Q: The target is a bacterial TfoX N-terminal domain-containing protein: MPWKKASPSLIELLEKTVVKYPCDRRFMFGSPTFFINNNMFAGVHQDTVILRLSEADRQRIYARYPDVKPFTPMAGRPMKEYAALPENIVKNAAVFGEWLGRSFDFTRSLPPKKSGRKK

The starting nanobody, numbered sequentially along its chain, is: QVQLVESGGGMVQPGGSLRLSCAASGFTFSSHPMSWVRRAPGKGPEWVSTIGSDGSSSSYADSVKGRFTISRDNAKNTLYLQMNSLKPEDTALYYCATLTYTDGDMIEHWGQGTQVTVSS

Predicted structure:
């Protein structure tokens, strides 16, 4: 699949919304990504914001918003824990704020992990 | 296991050129975007460039745009960085990097790096 760099407008929206959550900001491949206890929970991939969500919340978001799809960074292999939210969902501040909050709460509950490789 | 081995570093005068290579194994290279990251003395890591899995698109940090060109040869599992018009501030340990996906995580993998030194 053709690679496309992360949307600057989605980066701005995500950074504005995530500011109220205590988390770590890191850059992965030129795009800001957000971590809690070294677990990723939110980032921007091309024209979507990706959110790590519980299985129950993934079922709810896919049922309620047909344009939200599982995050598939590699063809044929989705990252099952992540939903990809298109711009029309992210621009709705009430909706996006709700789902970002659910993502934060879920990811905060996960066991801490070691950092990715950075040598 | 993922292995990334960088080469092609060295000493060069300002204005010079170097071409870095990264030999990749242990994953399906043609399915992964690849990046170059550098770490200058006393500084944290700085993203340099990313190229998409099929090589048709790329992006660069502002500090290297117009001077560096990322490329890949998927038949040879090799990533390249052509560095032209080198400056002293380009002095760094250069790593190639990729992402893999394990248990719902994205994990960055880096090689050991190759040293580039630009001195007058």
């Amino acid at each position: 699949m053709p690679w496309k760099k992360a949307s600057p407008s989605l980066i701005e929206l995500l950074e504005k919304t995530v500011v109220k959550y205590p988390c770590d900001r890191r850059f992965m491949f030129g795009s800001p990504t957000f971590f809690i206890n070294n677990n990723m929970f939110a980032g921007v991939h091309q024209d979507t914001v990706i959110l790590r969500l519980s299985e129950a919340d993934r079922q709810r978001i896919y049922a309620r918003y047909p344009d939200v799809k599982p995050f598939t960074p590699m063809a044929g292999r989705p990252m099952k824990e992540y939903a990809a939210l298109p711009e029309n969902i992210v621009k709705n501040a009430a909706v996006f704020g709700e789902w970002l909050g659910r993502s934060f709460d879920f990811t905060r509950s996960l066991p801490p992990k070691k950092s990715g490789r950075k040598k | 296991q993922v292995q990334l081995v960088e080469s092609g570093g060295g000493m060069v005068q300002p204005g010079g050129s170097l071409r870095l290579s990264c030999a990749a194994s242990g994953f399906t290279f043609s399915s992964h975007p690849m990046s170059w990251v550098r770490r200058a003395p006393g500084k944290g890591p700085e993203w340099v460039s990313t190229i998409g899995s099929d090589g048709s698109s790329s992006s660069y940090a502002d500090s290297v745009k117009g001077r560096f060109t990322i490329s890949r040869d998927n038949a040879k599992n090799t990533l390249y960085l052509q560095m032209n018009s080198l400056k002293p501030e380009d002095t760094a340990l250069y790593y190639c990097a990729t992402l893999t996906y394990t248990d719902g995580d994205m994990i960055e993998h880096w090689g050991q790096g190759t040293q580039v030194t630009v001195s007058s």

A: All structures and effects of swaps here are computed predictions, not measurements.

Q: What does H109->D do in the binder's CDR3?

A: Predicted binding is essentially unchanged. The histidine only grazes target R117, and aspartate finds no lasting partner despite its complementary charge. A backbone hydrogen bond appears between binder S53 and target M1, without evident benefit. The starting sequence remains the working design.

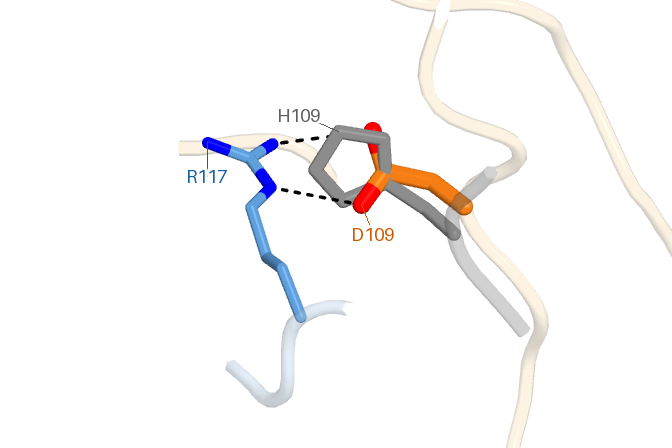
H109->D near target R117, with the old side chain gray, the new one orange and target residues blue. Throughout, dashed lines are the polar contacts of just the one model drawn; the discussion ignores those that don't recur across predictions.

Q: What about M106->W, in the same loop?

A: Computed binding goes down, so methionine stays. It lies against target M40, F71 and M79, a hydrophobic group that may suit a flexible chain better than a rigid double ring. The variant cannot be placed reliably, so that explanation is tentative.

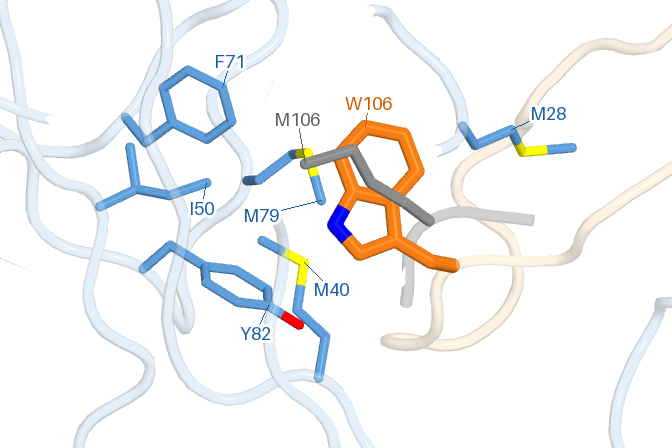
M106->W among target M28, M40, I50, F71, M79 and Y82.

Q: And S35->W in CDR1?

A: This swap is predicted to weaken binding greatly and is dropped. The small serine sits against target F29, where tryptophan probably lacks room, though the variant's binding geometry is uncertain.

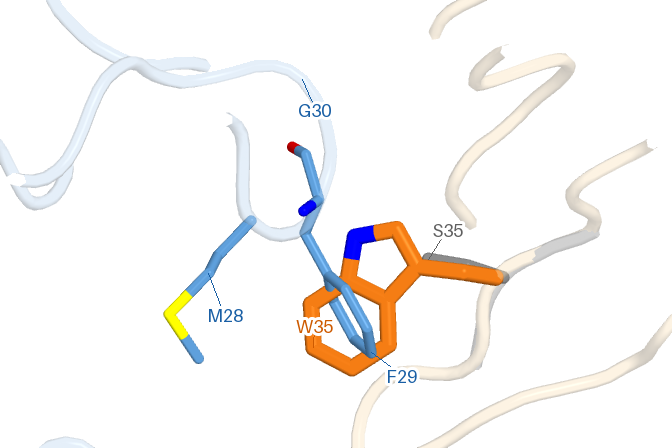
S35->W laid onto the earlier design's pose, with target M28, F29 and G30.

Q: How does Y101->V fare in CDR3?

A: The variant is predicted to bind more weakly, and tyrosine is kept. Its ring spans target P73, M74 and M79. Valine is hydrophobic but may be too short to cover that patch; there is no dependable pose to confirm this.

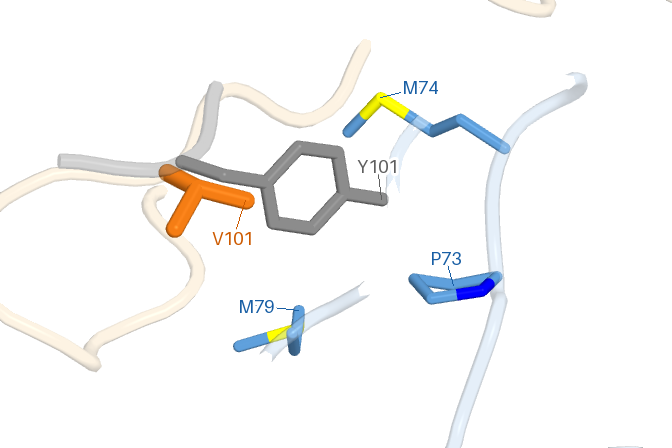
Y101->V beside target P73, M74 and M79.

Q: What happens with P33->A in CDR1?

A: Predicted binding is improved, and this becomes the working design. Proline rests on target W3 and F29, whereas alanine only brushes W3, so the local contacts don't explain the gain. Elsewhere, binder A97 meets target F29, and binder D103 gains contact with target K80 and a backbone hydrogen bond to target E81. Removing the rigid proline may let the loops settle differently.

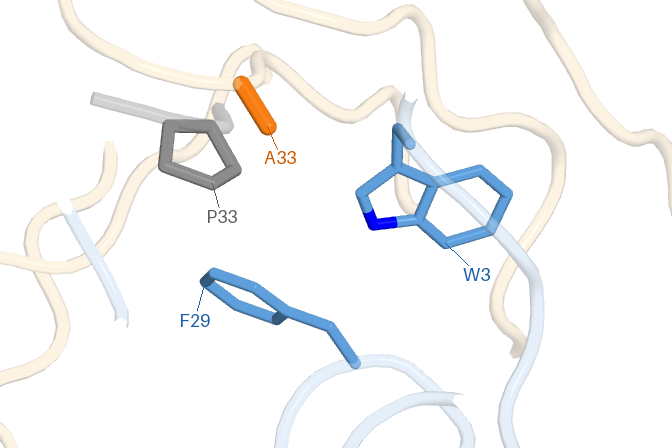
P33->A with target W3 and F29.

Q: What does L99->Q do in CDR3?

A: It reduces predicted binding, so leucine stays. Both side chains touch target F29, but a polar amide is probably a poorer partner for that aromatic ring than leucine's hydrocarbon branch.

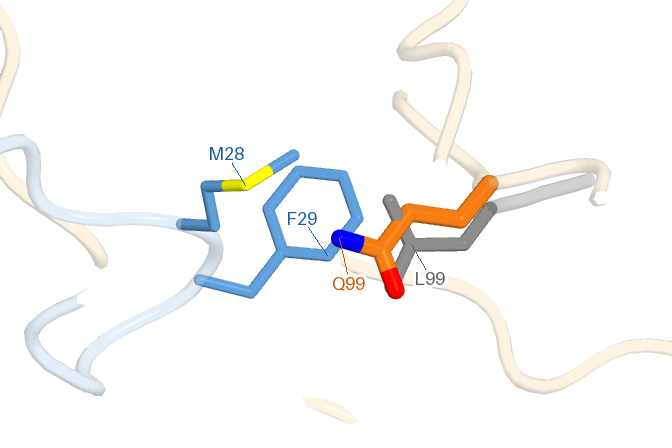
L99->Q next to target M28 and F29.

Q: How about S31->M/G104->S, in CDR1 and CDR3?

A: Computed binding goes up, and both swaps enter the working design. Binder S31 hardly reaches target M74, while the longer, nonpolar methionine nestles against it. Binder S104 keeps glycine's backbone hydrogen bond to target Y82 and adds contact with target E81. Either swap, or both, could be responsible.

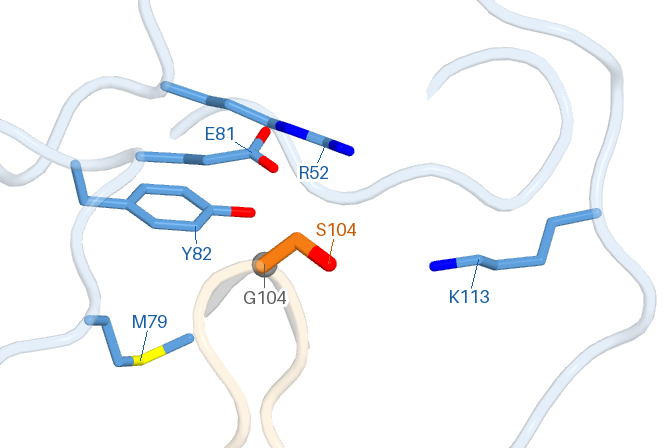
G104->S amid target R52, M79, E81, Y82 and K113.

Q: And Y101->F?

A: Predicted binding is about the same, and the working design keeps tyrosine. Phenylalanine covers the same target P73, M74 and M79. Taken with the valine variant, this suggests that the ring matters and the hydroxyl adds little.

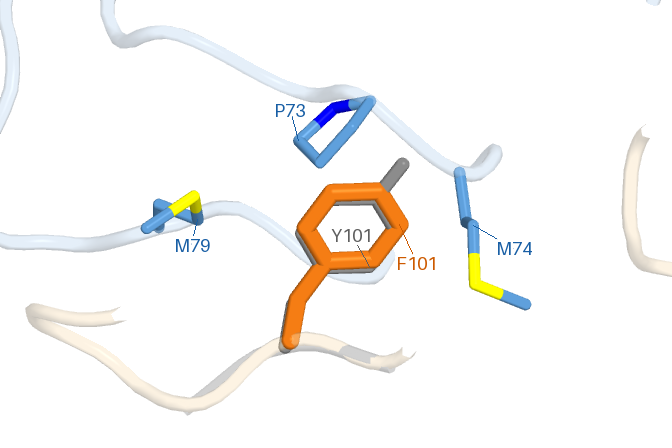
Y101->F alongside target P73, M74 and M79.

Q: What comes of H32->Y/D54->G, in CDR1 and CDR2?

A: Computed binding falls sharply, and neither is kept. Tyrosine retains histidine's contact with target M74, while glycine gives up aspartate's faint touch on target M1. Farther away, binder S35 loses target F29, and binder W47 loses target F29 and G30. The binder may shift off that patch, but neither swap can be blamed individually.

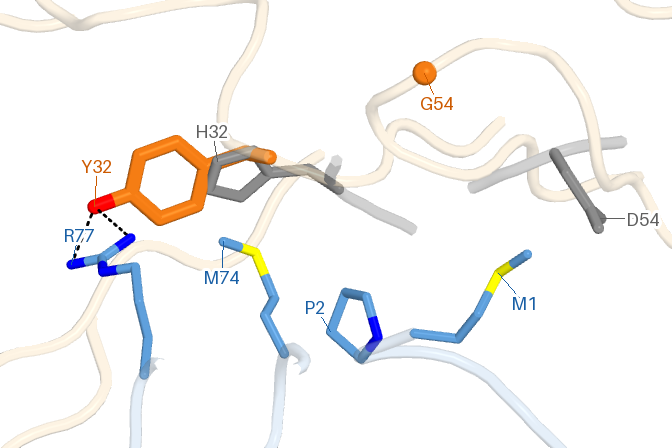
H32->Y/D54->G with target M1, P2, M74 and R77.

Q: What about G52->M in CDR2?

A: This variant is predicted to bind much more weakly and is set aside. Glycine just skims target W3; methionine leans on target P2 instead. Binder S35 parts from target F29, and binder W47 from target G30, so the added bulk may lever the surfaces apart.

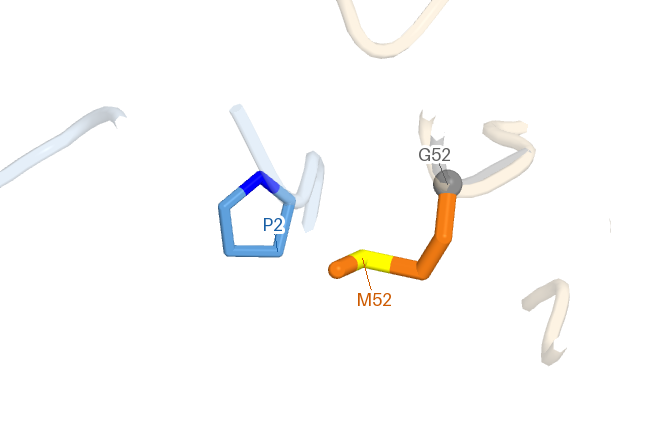
G52->M near target P2, with the old binder laid onto the new pose.

Q: How does L99->Y turn out?

A: Predicted binding is greatly reduced, so leucine again stays. Tyrosine reaches target M28 as well as F29, but binder V37 loses its contact with F29. With glutamine also disfavored, the site seems to suit a nonpolar side chain of moderate size.

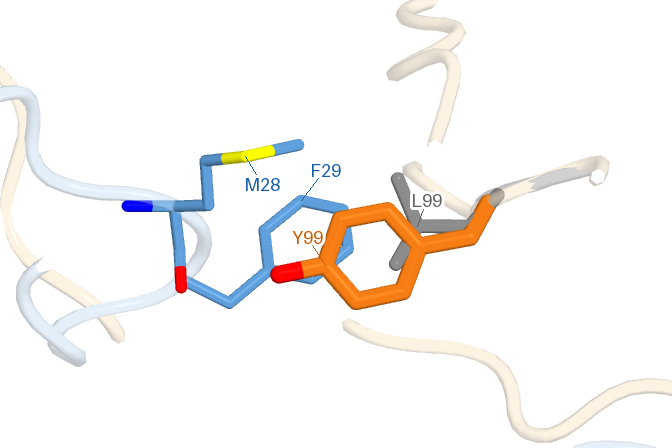
L99->Y beside target M28 and F29.

Q: And G52->P/S56->D, both in CDR2?

A: The pair is predicted to weaken binding and is not carried forward. Proline presses more fully on target W3 than glycine does, and aspartate grazes W3 where serine has no steady partner. However, binder S57 loses both its packing against W3 and its hydrogen bond to that residue's backbone. Proline may crowd or reshape the loop, though its effect isn't isolated.

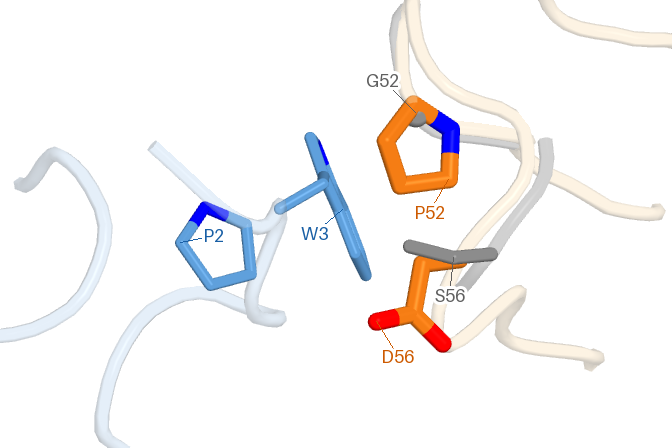
G52->P/S56->D near target P2 and W3.

Q: What does A33->V/E108->W do, in CDR1 and CDR3?

A: Computed binding goes down, and both swaps are dropped. In the working design alanine now rests against target W3, as valine does in the variant. Binder E108 touches target M28 and forms a salt bridge with target R117. Tryptophan trades that charge pair for contact with target F29 while keeping M28, and binder V37 and A97 lose F29. The lost bridge or crowding could explain the decline, but valine may contribute too.

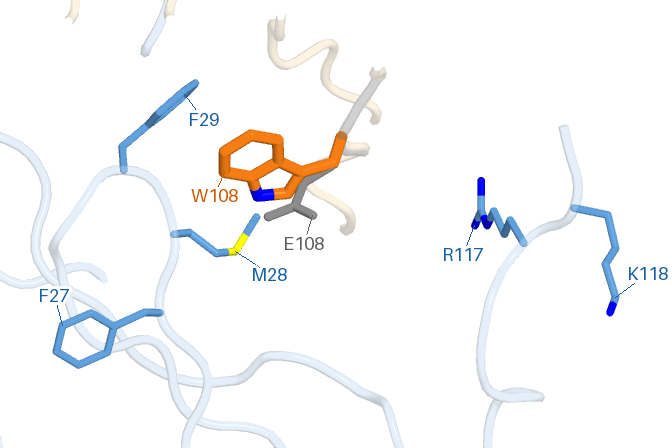
E108->W with target F27, M28, F29, R117 and K118.

Q: What about H32->D/T102->V, in those same loops?

A: Together they lower predicted binding steeply, and the working design stands. Aspartate scarcely reaches target M74, a nonpolar partner of histidine's ring, and valine loses threonine's light touch on target M79. Binder Y101 also loses M74, and binder D103 loses its packing and backbone hydrogen bond with target K80. A new hydrogen bond from binder S104 to target E81, and contact between binder D105 and target K113, apparently don't compensate.

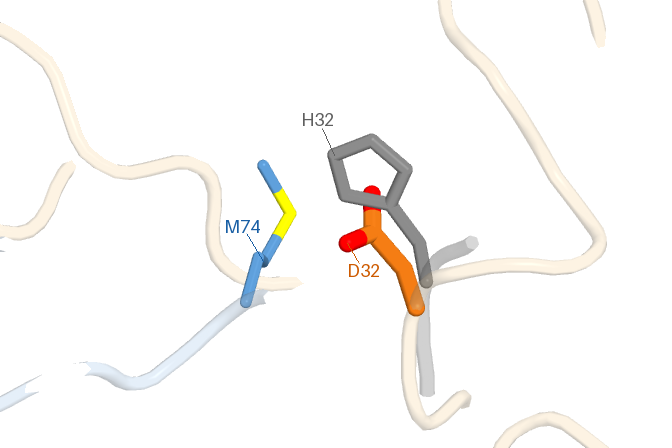
H32->D next to target M74.

Q: How does S56->W fare in CDR2?

A: Computed binding stays roughly level, so serine is retained. Neither residue makes a lasting contact with the target, which probably leaves the large ring nothing to contribute.

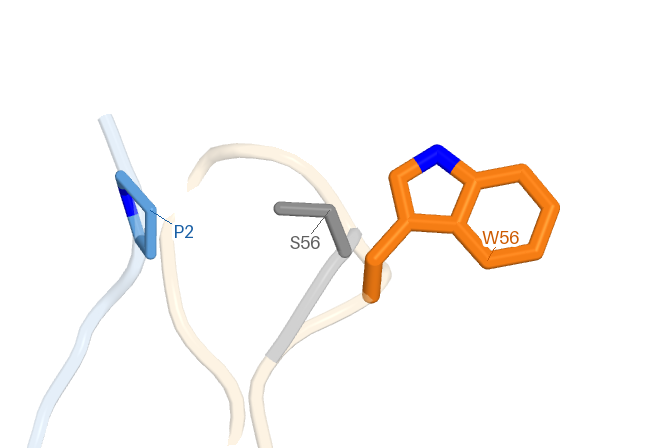
S56->W shown with target P2.

Q: And S57->L, next door?

A: The variant is predicted to bind more weakly and is discarded. Both residues lie against target P2 and W3, but serine also hydrogen bonds to the W3 backbone. Leucine has no hydroxyl, and losing that bond is the likely cost.

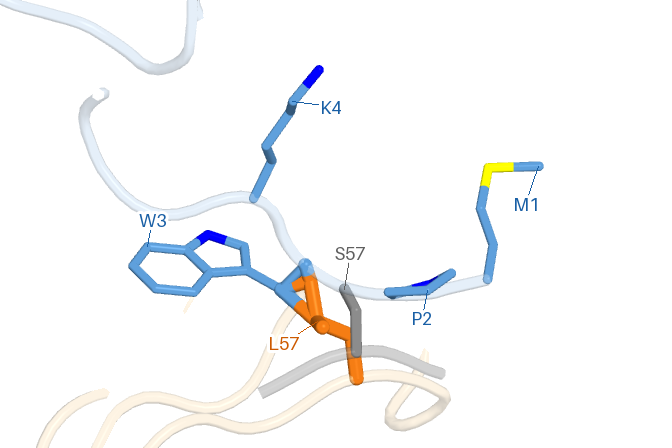
S57->L beside target M1, P2, W3 and K4.

Q: What happens with T50->I in CDR2?

A: The swap is predicted to strengthen binding and joins the working design. At this stage threonine touches only target W3, while isoleucine spans W3 and F29. Replacing a hydroxyl with a larger hydrocarbon group plausibly suits those aromatic rings. Binder W47 also gains target F27, and binder S53 hydrogen bonds to the backbone of target M1. In exchange, binder V37 and A97 lose F29, and binder S57 no longer packs against W3.

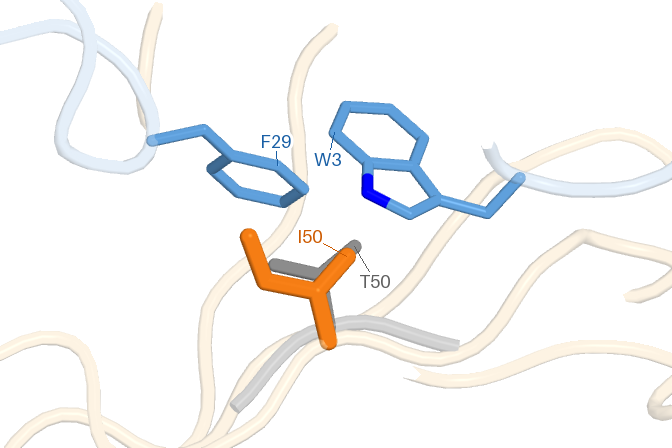
T50->I with target W3 and F29.

Q: Which design comes out best overall?

A: The one carrying S31->M/P33->A/T50->I/G104->S, which has a confidently modelled interface and is predicted to bind much more tightly than the start: QVQLVESGGGMVQPGGSLRLSCAASGFTFSMHAMSWVRRAPGKGPEWVSIIGSDGSSSSYADSVKGRFTISRDNAKNTLYLQMNSLKPEDTALYYCATLTYTDSDMIEHWGQGTQVTVSS

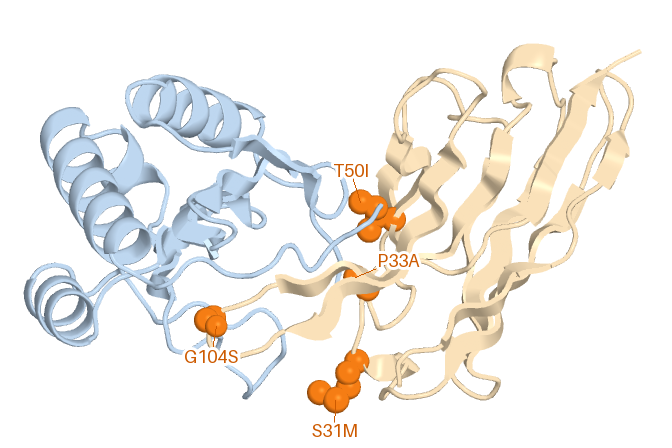
The whole final complex, with the target pale blue, the binder pale orange and the side chains that differ from the start as orange spheres.

Q: What does this target want from a binder?

A: The predictions favor close, largely nonpolar packing around target W3 and F29, supplied by binder A33, S35, W47, I50 and L99. Small residues suit binder positions 33 and 35, and medium aliphatic ones suit 50 and 99. On the target's methionine-rich surface, they favor an aromatic ring at binder 101 across target P73, M74 and M79, and flexible binder M106 against target M28, M40 and F71. Binder M31 and H32 add further cover for target M74.

Polar contacts complete the modelled interface, many of them to the target's backbone. Binder S53 and S57 hydrogen bond to target M1 and W3, binder D103 and S104 to target K80 through Y82, and binder E108 to target F29. The binder's framework R39, W110 and G111 hold target K119, while binder D105 forms a salt bridge with target K113.

The predictions argue against tryptophan at binder 35 or 106, glutamine or tyrosine at 99, bulk in place of G52, and removing the ring at 101 or the hydroxyl at 57. They also lean toward keeping binder H32 and E108, although those change only in paired swaps.